Mutations in a minibinder against peptide-methionine (S)-S-oxide reductase

The target is peptide-methionine (S)-S-oxide reductase from Protostomia, possibly a single domain of the protein.

Target sequence: MEEKAYFALACFWKPDAQFGCQPGVLQTRVGYCGGTGSAPIYPKVNDHTEAVEVTFDSSVISYEDLLSLFWQFHDPCSCSKRQYMSAIFYTSDRQKQMAQDSKKRHEIELGKSVTTQIQPLNVFHEAEE

Starting binder sequence: GYAREFRRLWRRGRLKTPDRFERAARRITERAARRRGRRLSRVKYRNIRVQGRKHYRRARRHPAQFEDHIPDVVEFFVELAN

Folding the sequences together gives this model.
Amino acid sequence: MEEKAYFALACFWKPDAQFGCQPGVLQTRVGYCGGTGSAPIYPKVNDHTEAVEVTFDSSVISYEDLLSLFWQFHDPCSCSKRQYMSAIFYTSDRQKQMAQDSKKRHEIELGKSVTTQIQPLNVFHEAEE
Amino acid sequence: GYAREFRRLWRRGRLKTPDRFERAARRITERAARRRGRRLSRVKYRNIRVQGRKHYRRARRHPAQFEDHIPDVVEFFVELAN
């Protein structure tokens, strides 16, 4: 079953490739999320953050698997502010709950808090490929 | 490093086809694998091709943005050797 997930983990160039190489990931797109105003154009991205849209076959790779990879692919304690934040943009109450639980488990494993924001997905502004 | 060399090749016009870009990316991953005493699997070569061509197209459409992110792109290909 095809599903989409949205993550910000610093820039989007490397994470796009990292997610794109995972079995069960069908497609990735890069873009911007979390801002206020019109579609951002690099380098003037205003208050938007760089993000990756991950389209996945949930029978092969689960949203929980993607969350585990999200934590593996970056250091959520050192992400810079502005356009390079650590964030999970959920599209459903299920994704929201799973992201919150995943963050709590990751903080327990690290023994400290992370900066990761969990927000609803409003608009994904695709950066042209 | 790898990123400095890749940037130099890109700026000199040596990576302005999909095949040349992919070959440069493959060389990075192969060098990293040799340093770790590893051989690249068939899956890793497919990933180099797919991601190399994808990033080439993005770099051609957005060259200034690509130049700012060459270190991240190169780091992906280095880490793919793991």

Every structure and every effect described here comes from computational prediction, not from measurement.

The first design makes the mutation F76Y in the starting binder, which serves as the initial running best. F76, in the binder's fourth helix, lies against the target's helical residues A17, Q18 and C21. If the binder takes on F76Y, its engagement with the target will likely be severely impaired. No reliable bound arrangement emerges, and F76 stays. Tyrosine adds only a hydroxyl, so the site may lack room for that group or a partner to hydrogen-bond with it.

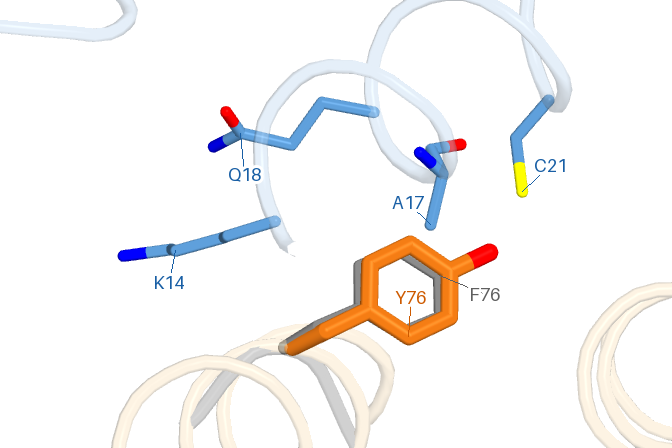
F76Y laid onto the earlier design's pose, with the old side chain gray, the new one orange and target residues K14, A17, Q18 and C21 blue. Each close-up shows one of several predicted models, with close polar atoms joined by dashes; the discussion ignores those that don't recur across predictions.

Q65N shortens a glutamine in the same helix that rests on the target's W13 and Y42. With Q65N in place, the binder is predicted to underperform the running best, and the mutation is dropped. Asparagine keeps both contacts and even adds a hydrogen bond to W13, so the contacts do not explain the decline.

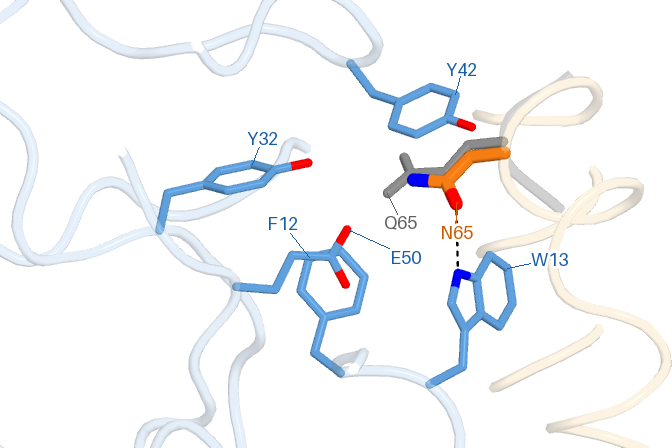
Q65N with target residues F12, W13, Y32, Y42 and E50.

E75V replaces a fourth-helix glutamate that lies along the target's K14 and forms a salt bridge with it. For the binder carrying E75V, the predicted association is strongly disfavored relative to the running best. The binder cannot be placed with confidence, and E75 is retained. Valine offers the lysine no opposite charge, and its branched side chain suits a helix poorly; either could contribute.

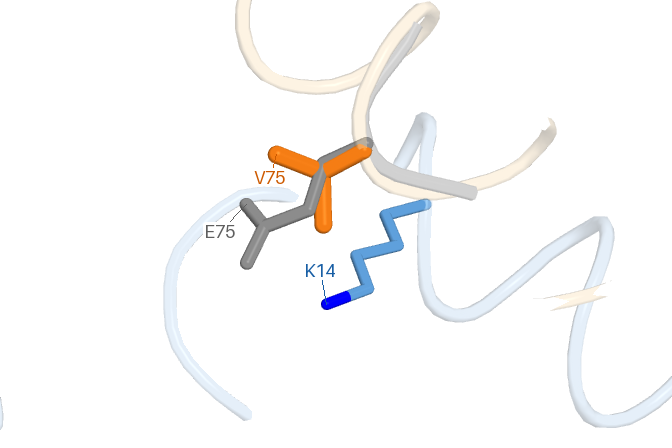
E75V laid onto the earlier design's pose, with target residue K14.

Q65H returns to the glutamine that touches the target's W13 and Y42. Following Q65H, the complex shows improved predicted binding, and this design becomes the running best. The histidine gives up Y42 but lies against F12 and W13 and hydrogen-bonds to W13 and E50, while the binder's H69 gains contact with target Y84. An imidazole can both nestle among aromatic rings and make polar bonds, which plausibly suits this mixed pocket. Since asparagine also bonds to W13, that bond alone is unlikely to be the reason.

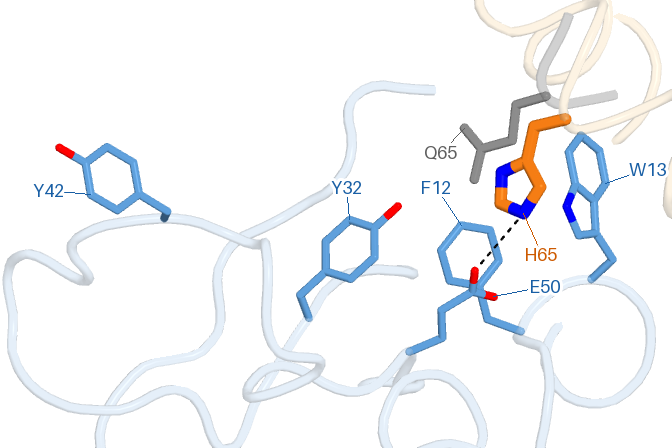
Q65H with target residues F12, W13, Y32, Y42 and E50.

F76V exchanges the ring covering the target's A17, Q18 and C21 for a small branched side chain. If the binder takes on F76V, its engagement will likely be greatly weakened. No dependable model of the complex results, and the mutation is discarded. Nonpolar character is apparently not enough here, and valine is probably too short to cover the same surface.

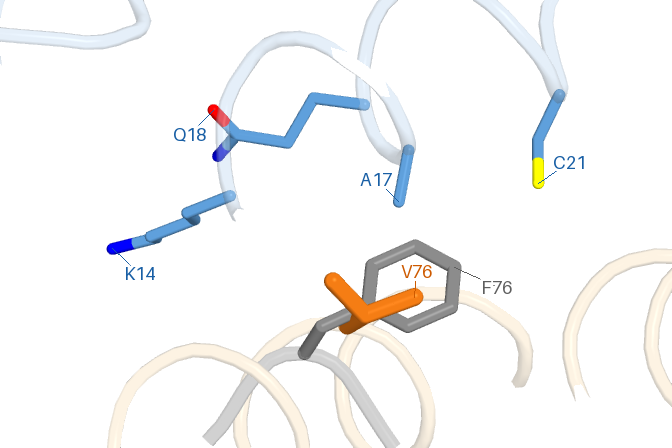
F76V with target residues K14, A17, Q18 and C21.

H55W enlarges a residue in the binder's third helix that touches the target's W13 and A17 and hydrogen-bonds to the W13 backbone. With H55W in place, the binder is expected to fall far short of the running best, which stands. Tryptophan preserves all these contacts, but the binder's Q51, a turn away, loses touch with target C21. The bulky indole may disturb how the helix sits, although so small a change in contacts hardly explains so large a drop.

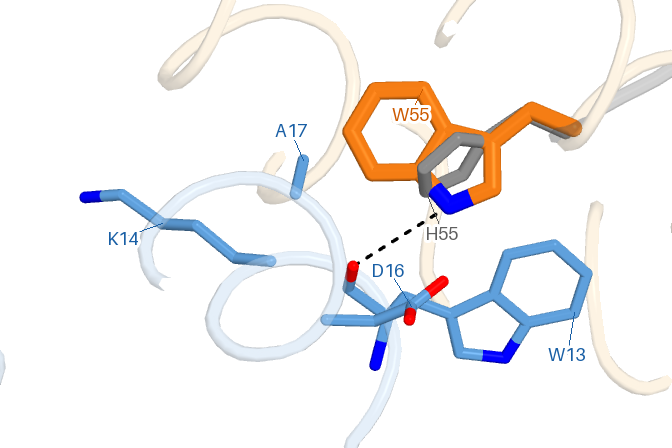
H55W with target residues W13, K14, D16 and A17.

H69M alters a fourth-helix histidine that sits against the target's C11, W13 and Y84. For the binder carrying H69M, the modelled association is heavily disfavored, so H69 remains. Methionine reaches C11 and W13 but not Y84. The third helix is affected too: H55 loses its hydrogen bond to the W13 backbone and its contact with A17, and R58 leaves target V30. The rigid ring at position 69 may therefore help to seat both helices.

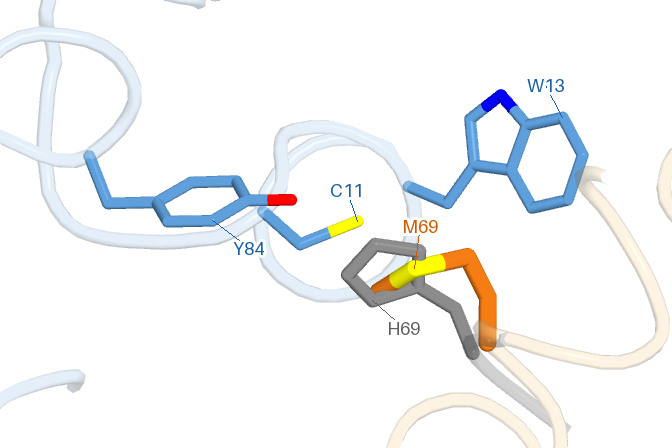
H69M with target residues C11, W13 and Y84.

E75D shortens the glutamate paired with the target's K14 while preserving its charge. Following E75D, predicted binding is essentially unchanged, and the running best keeps E75. Aspartate still touches K14 but no longer forms the salt bridge. Taken with the valine result, this suggests that an acidic or polar group near the lysine matters more than that particular bridge.

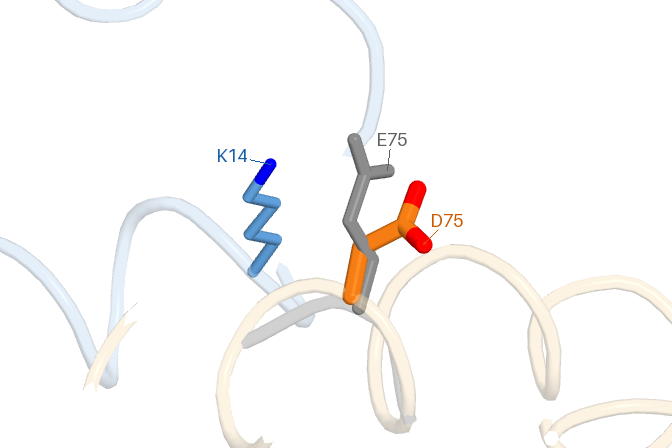
E75D with target residue K14.

N47H changes a third-helix asparagine whose only target contact is C21. If the binder takes on N47H, its engagement will likely be enhanced, and the mutation joins Q65H in the running best. Histidine also touches only C21. Its ring may cover the cysteine more fully than the amide does, but no new interaction accounts for the gain.

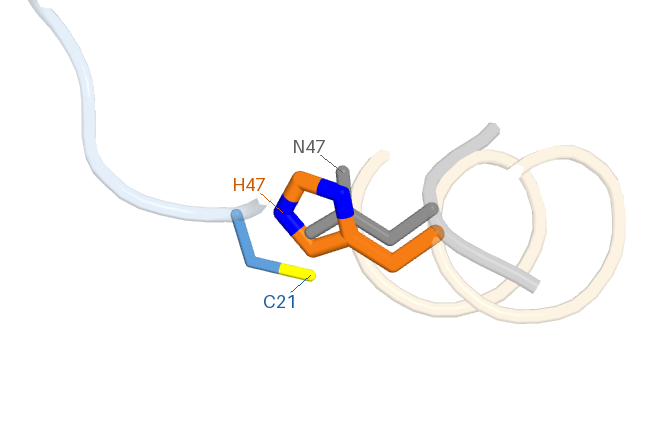
N47H with target residue C21.

The next design combines I28T+H55M+A64R. The binder's I28, in its second helix, has no lasting contact with the target. H55 touches target W13 and A17 and bonds to the W13 backbone, and A64, in the fourth helix, only grazes target Y42. With I28T+H55M+A64R in place, the binder is predicted to outperform the running best, and all three are carried forward.

The new threonine still makes no stable contact, and R64 merely brushes Y42 and P43. M55 rests on W13, without the hydrogen bond or the A17 contact. A slender, flexible methionine may fit where tryptophan is too bulky, but this design cannot assign the gain to any one mutation.

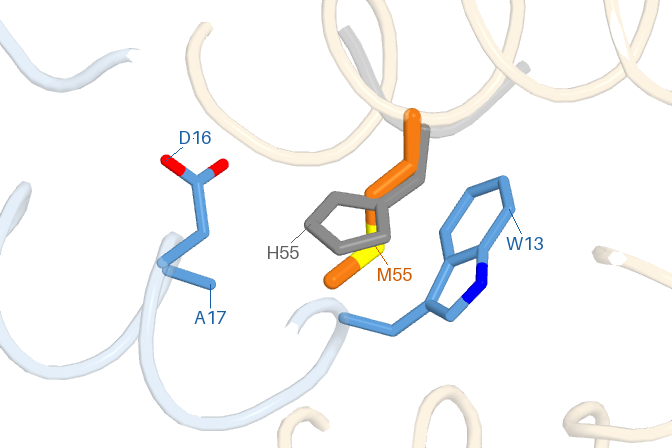
H55M with target residues W13, D16 and A17.

F76D puts a short acid in place of the phenyl ring on the target's A17, Q18 and C21. For the binder carrying F76D, the computed association is far less favorable than for the running best. Its position on the target becomes uncertain, and the mutation is rejected. Aspartate removes the ring and would bring a charge against a largely nonpolar patch, probably at a cost in lost hydration.

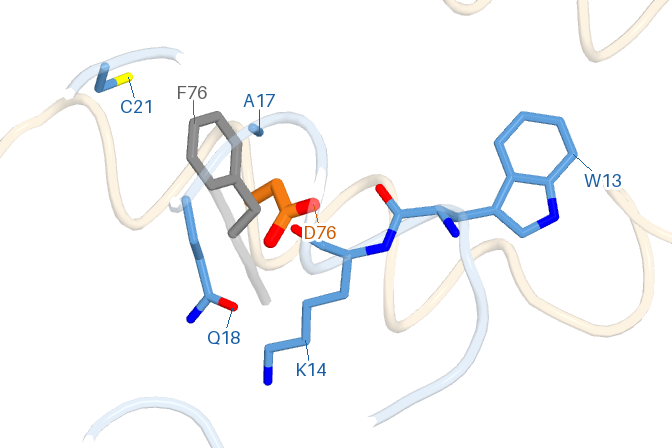
F76D with target residues W13, K14, A17, Q18 and C21.

D68M replaces a fourth-helix aspartate that, in the running best, both touches and hydrogen-bonds to the target's Y42. Following D68M, the complex shows about the same predicted binding, and D68 is kept. Methionine lies against Y42 without the hydrogen bond, and the binder's M55 loses contact with target W13. The bond to Y42 seems dispensable, or else nonpolar contact with the ring compensates for it.

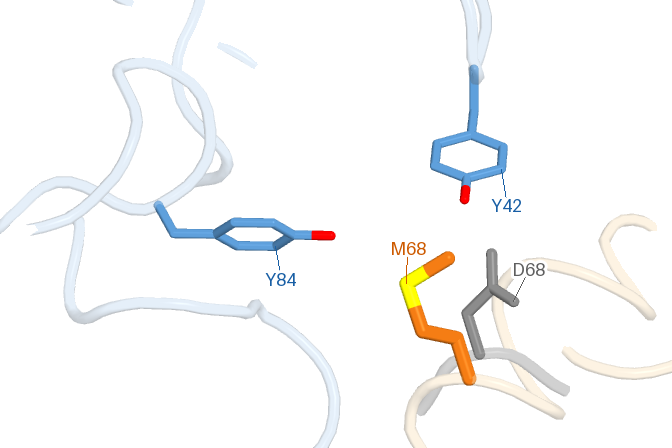
D68M with target residues Y42 and Y84.

F76E places a longer acid at the position facing the target's A17, Q18 and C21. If the binder takes on F76E, its engagement will likely be sharply reduced. Again no trustworthy bound structure is obtained, and F76 stays. The extra methylene does not rescue the acid. Together, the substitutions here suggest a site that needs both the shape and the nonpolar surface of a phenyl ring.

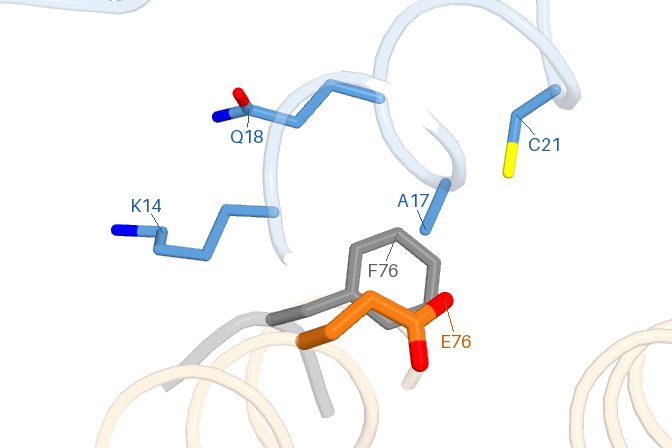
F76E with target residues K14, A17, Q18 and C21.

K54L replaces a third-helix lysine that forms a salt bridge with the target's D16 and hydrogen-bonds to the side chain and backbone of target T28. With K54L in place, the binder is expected to trail the running best, so K54 is retained. Leucine makes no persistent target contact. Elsewhere, the binder's M55 parts from W13 and its R61 loses a hydrogen bond to the backbone of target E128, although H65 picks up one to W13. The likely cause is that leucine has neither the reach nor the amino group to serve this polar site.

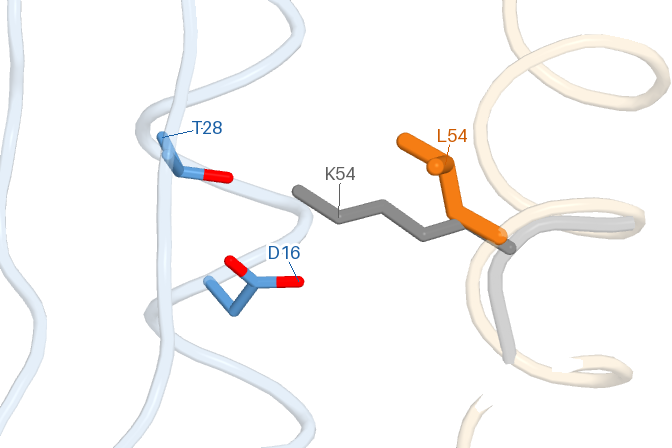
K54L with target residues D16 and T28.

E75D is now tried on the current running best, where E75 still lies along the target's K14 and pairs with its charge. For the binder carrying E75D, the predicted association is on par with the running best, which is left as it is. Aspartate again keeps the contact without the salt bridge, and the binder's R61 loses its bond to the backbone of target E128. The shorter acid is thus tolerated in both backgrounds.

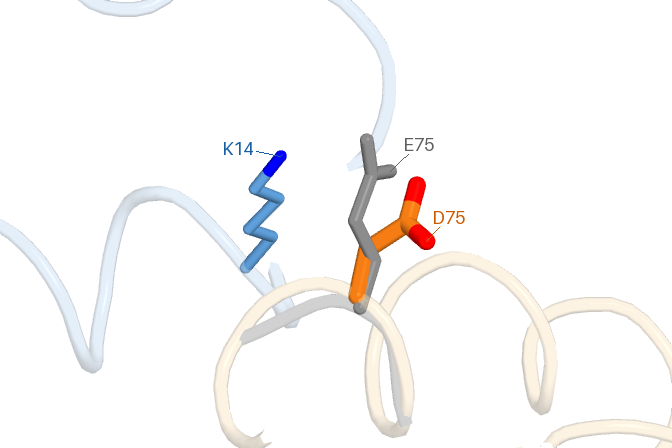
E75D with target residue K14.

R58F+R61V+E79R changes three charged residues. In the third helix, R58 lies across the target's W13 and V30 and forms a salt bridge with D16, while R61 bonds to the E128 backbone. In the fourth, E79 forms a salt bridge with target K14. Following R58F+R61V+E79R, the complex shows severely impaired predicted binding. No convincing binding mode remains, and none of the three is adopted. The mutations remove the groups behind two salt bridges and would set a positive charge beside K14, a plausible explanation, though their separate effects are unknown.

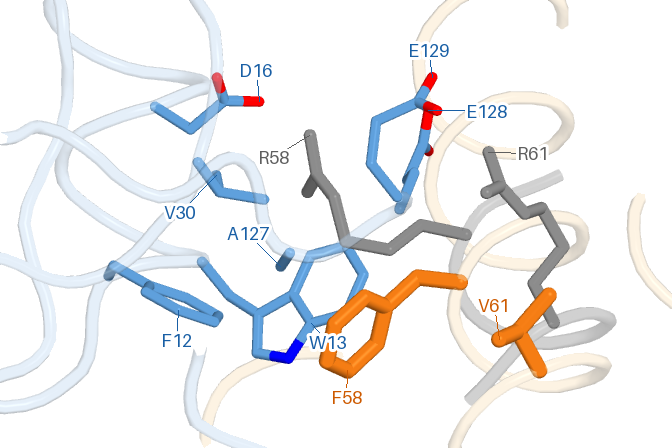
R58F and R61V with target residues F12, W13, D16, V30, A127, E128 and E129.

R61M changes just the arginine that hydrogen-bonds to the backbone of the target's E128. If the binder takes on R61M, its engagement will likely be preserved, and the running best keeps R61. Methionine has no consistent target contact, so the arginine's bond appears to add little. This points toward R58F or E79R as the trouble in the preceding design, although valine at position 61 is not tested alone.

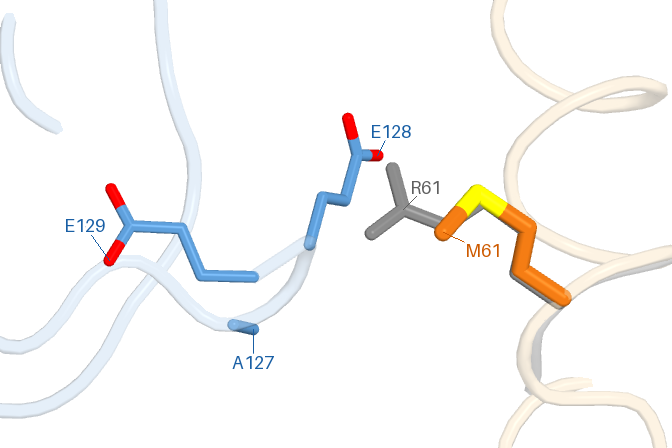
R61M with target residues A127, E128 and E129.

R64A restores the original alanine in place of the arginine that brushes the target's Y42 and P43. With R64A in place, the binder is predicted to match the running best, and R64 stays. Alanine makes no lasting target contact. The earlier gain from I28T+H55M+A64R therefore probably owes little to the arginine. H55M lies at the interface and is the more obvious candidate, but it is never separated from I28T.

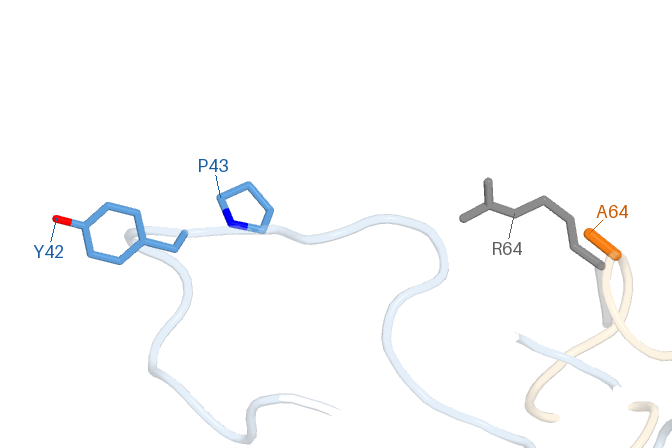
R64A with target residues Y42 and P43.

The best design overall carries I28T+N47H+H55M+A64R+Q65H. It is predicted to bind far better than the starting design, and its interface is modelled with confidence.

Final binder sequence: GYAREFRRLWRRGRLKTPDRFERAARRTTERAARRRGRRLSRVKYRHIRVQGRKMYRRARRHPRHFEDHIPDVVEFFVELAN

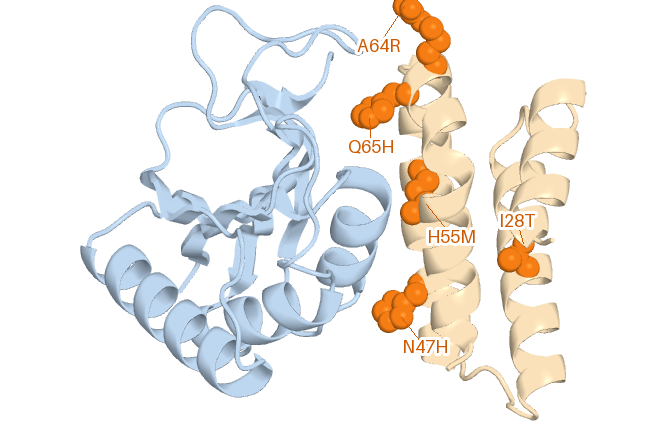
The final complex, with the target pale blue, the binder pale orange and the side chains that differ from the start as orange spheres.

Against this target, the predictions favor two helices that gather around the target's W13 and extend along its helix to C21. Binder positions 55, 58, 65, 66, 69 and 73 surround the tryptophan. Histidine is preferred at 65, where in the final design it touches target F12, W13 and Y42 and bonds to E50, and at 69, where it touches C11 and W13 and bonds to Y84. Position 55 accommodates histidine or methionine. Toward C21, the predictions favor histidine over asparagine at 47 and, most clearly, phenylalanine at 76.

They also favor complementary charges beside this core: lysine at 54 for the target's D16 and T28, and an acid of either length at 75 for K14. R58 and E79 pair with the same two charged target residues and seem worth keeping, though they are changed only as part of a group. Binder positions 61, 64 and 68 appear more forgiving. The predictions argue against tyrosine, valine or an acid at 76, tryptophan at 55, methionine at 69, asparagine at 65, and nonpolar replacements for the charges at 54 and 75.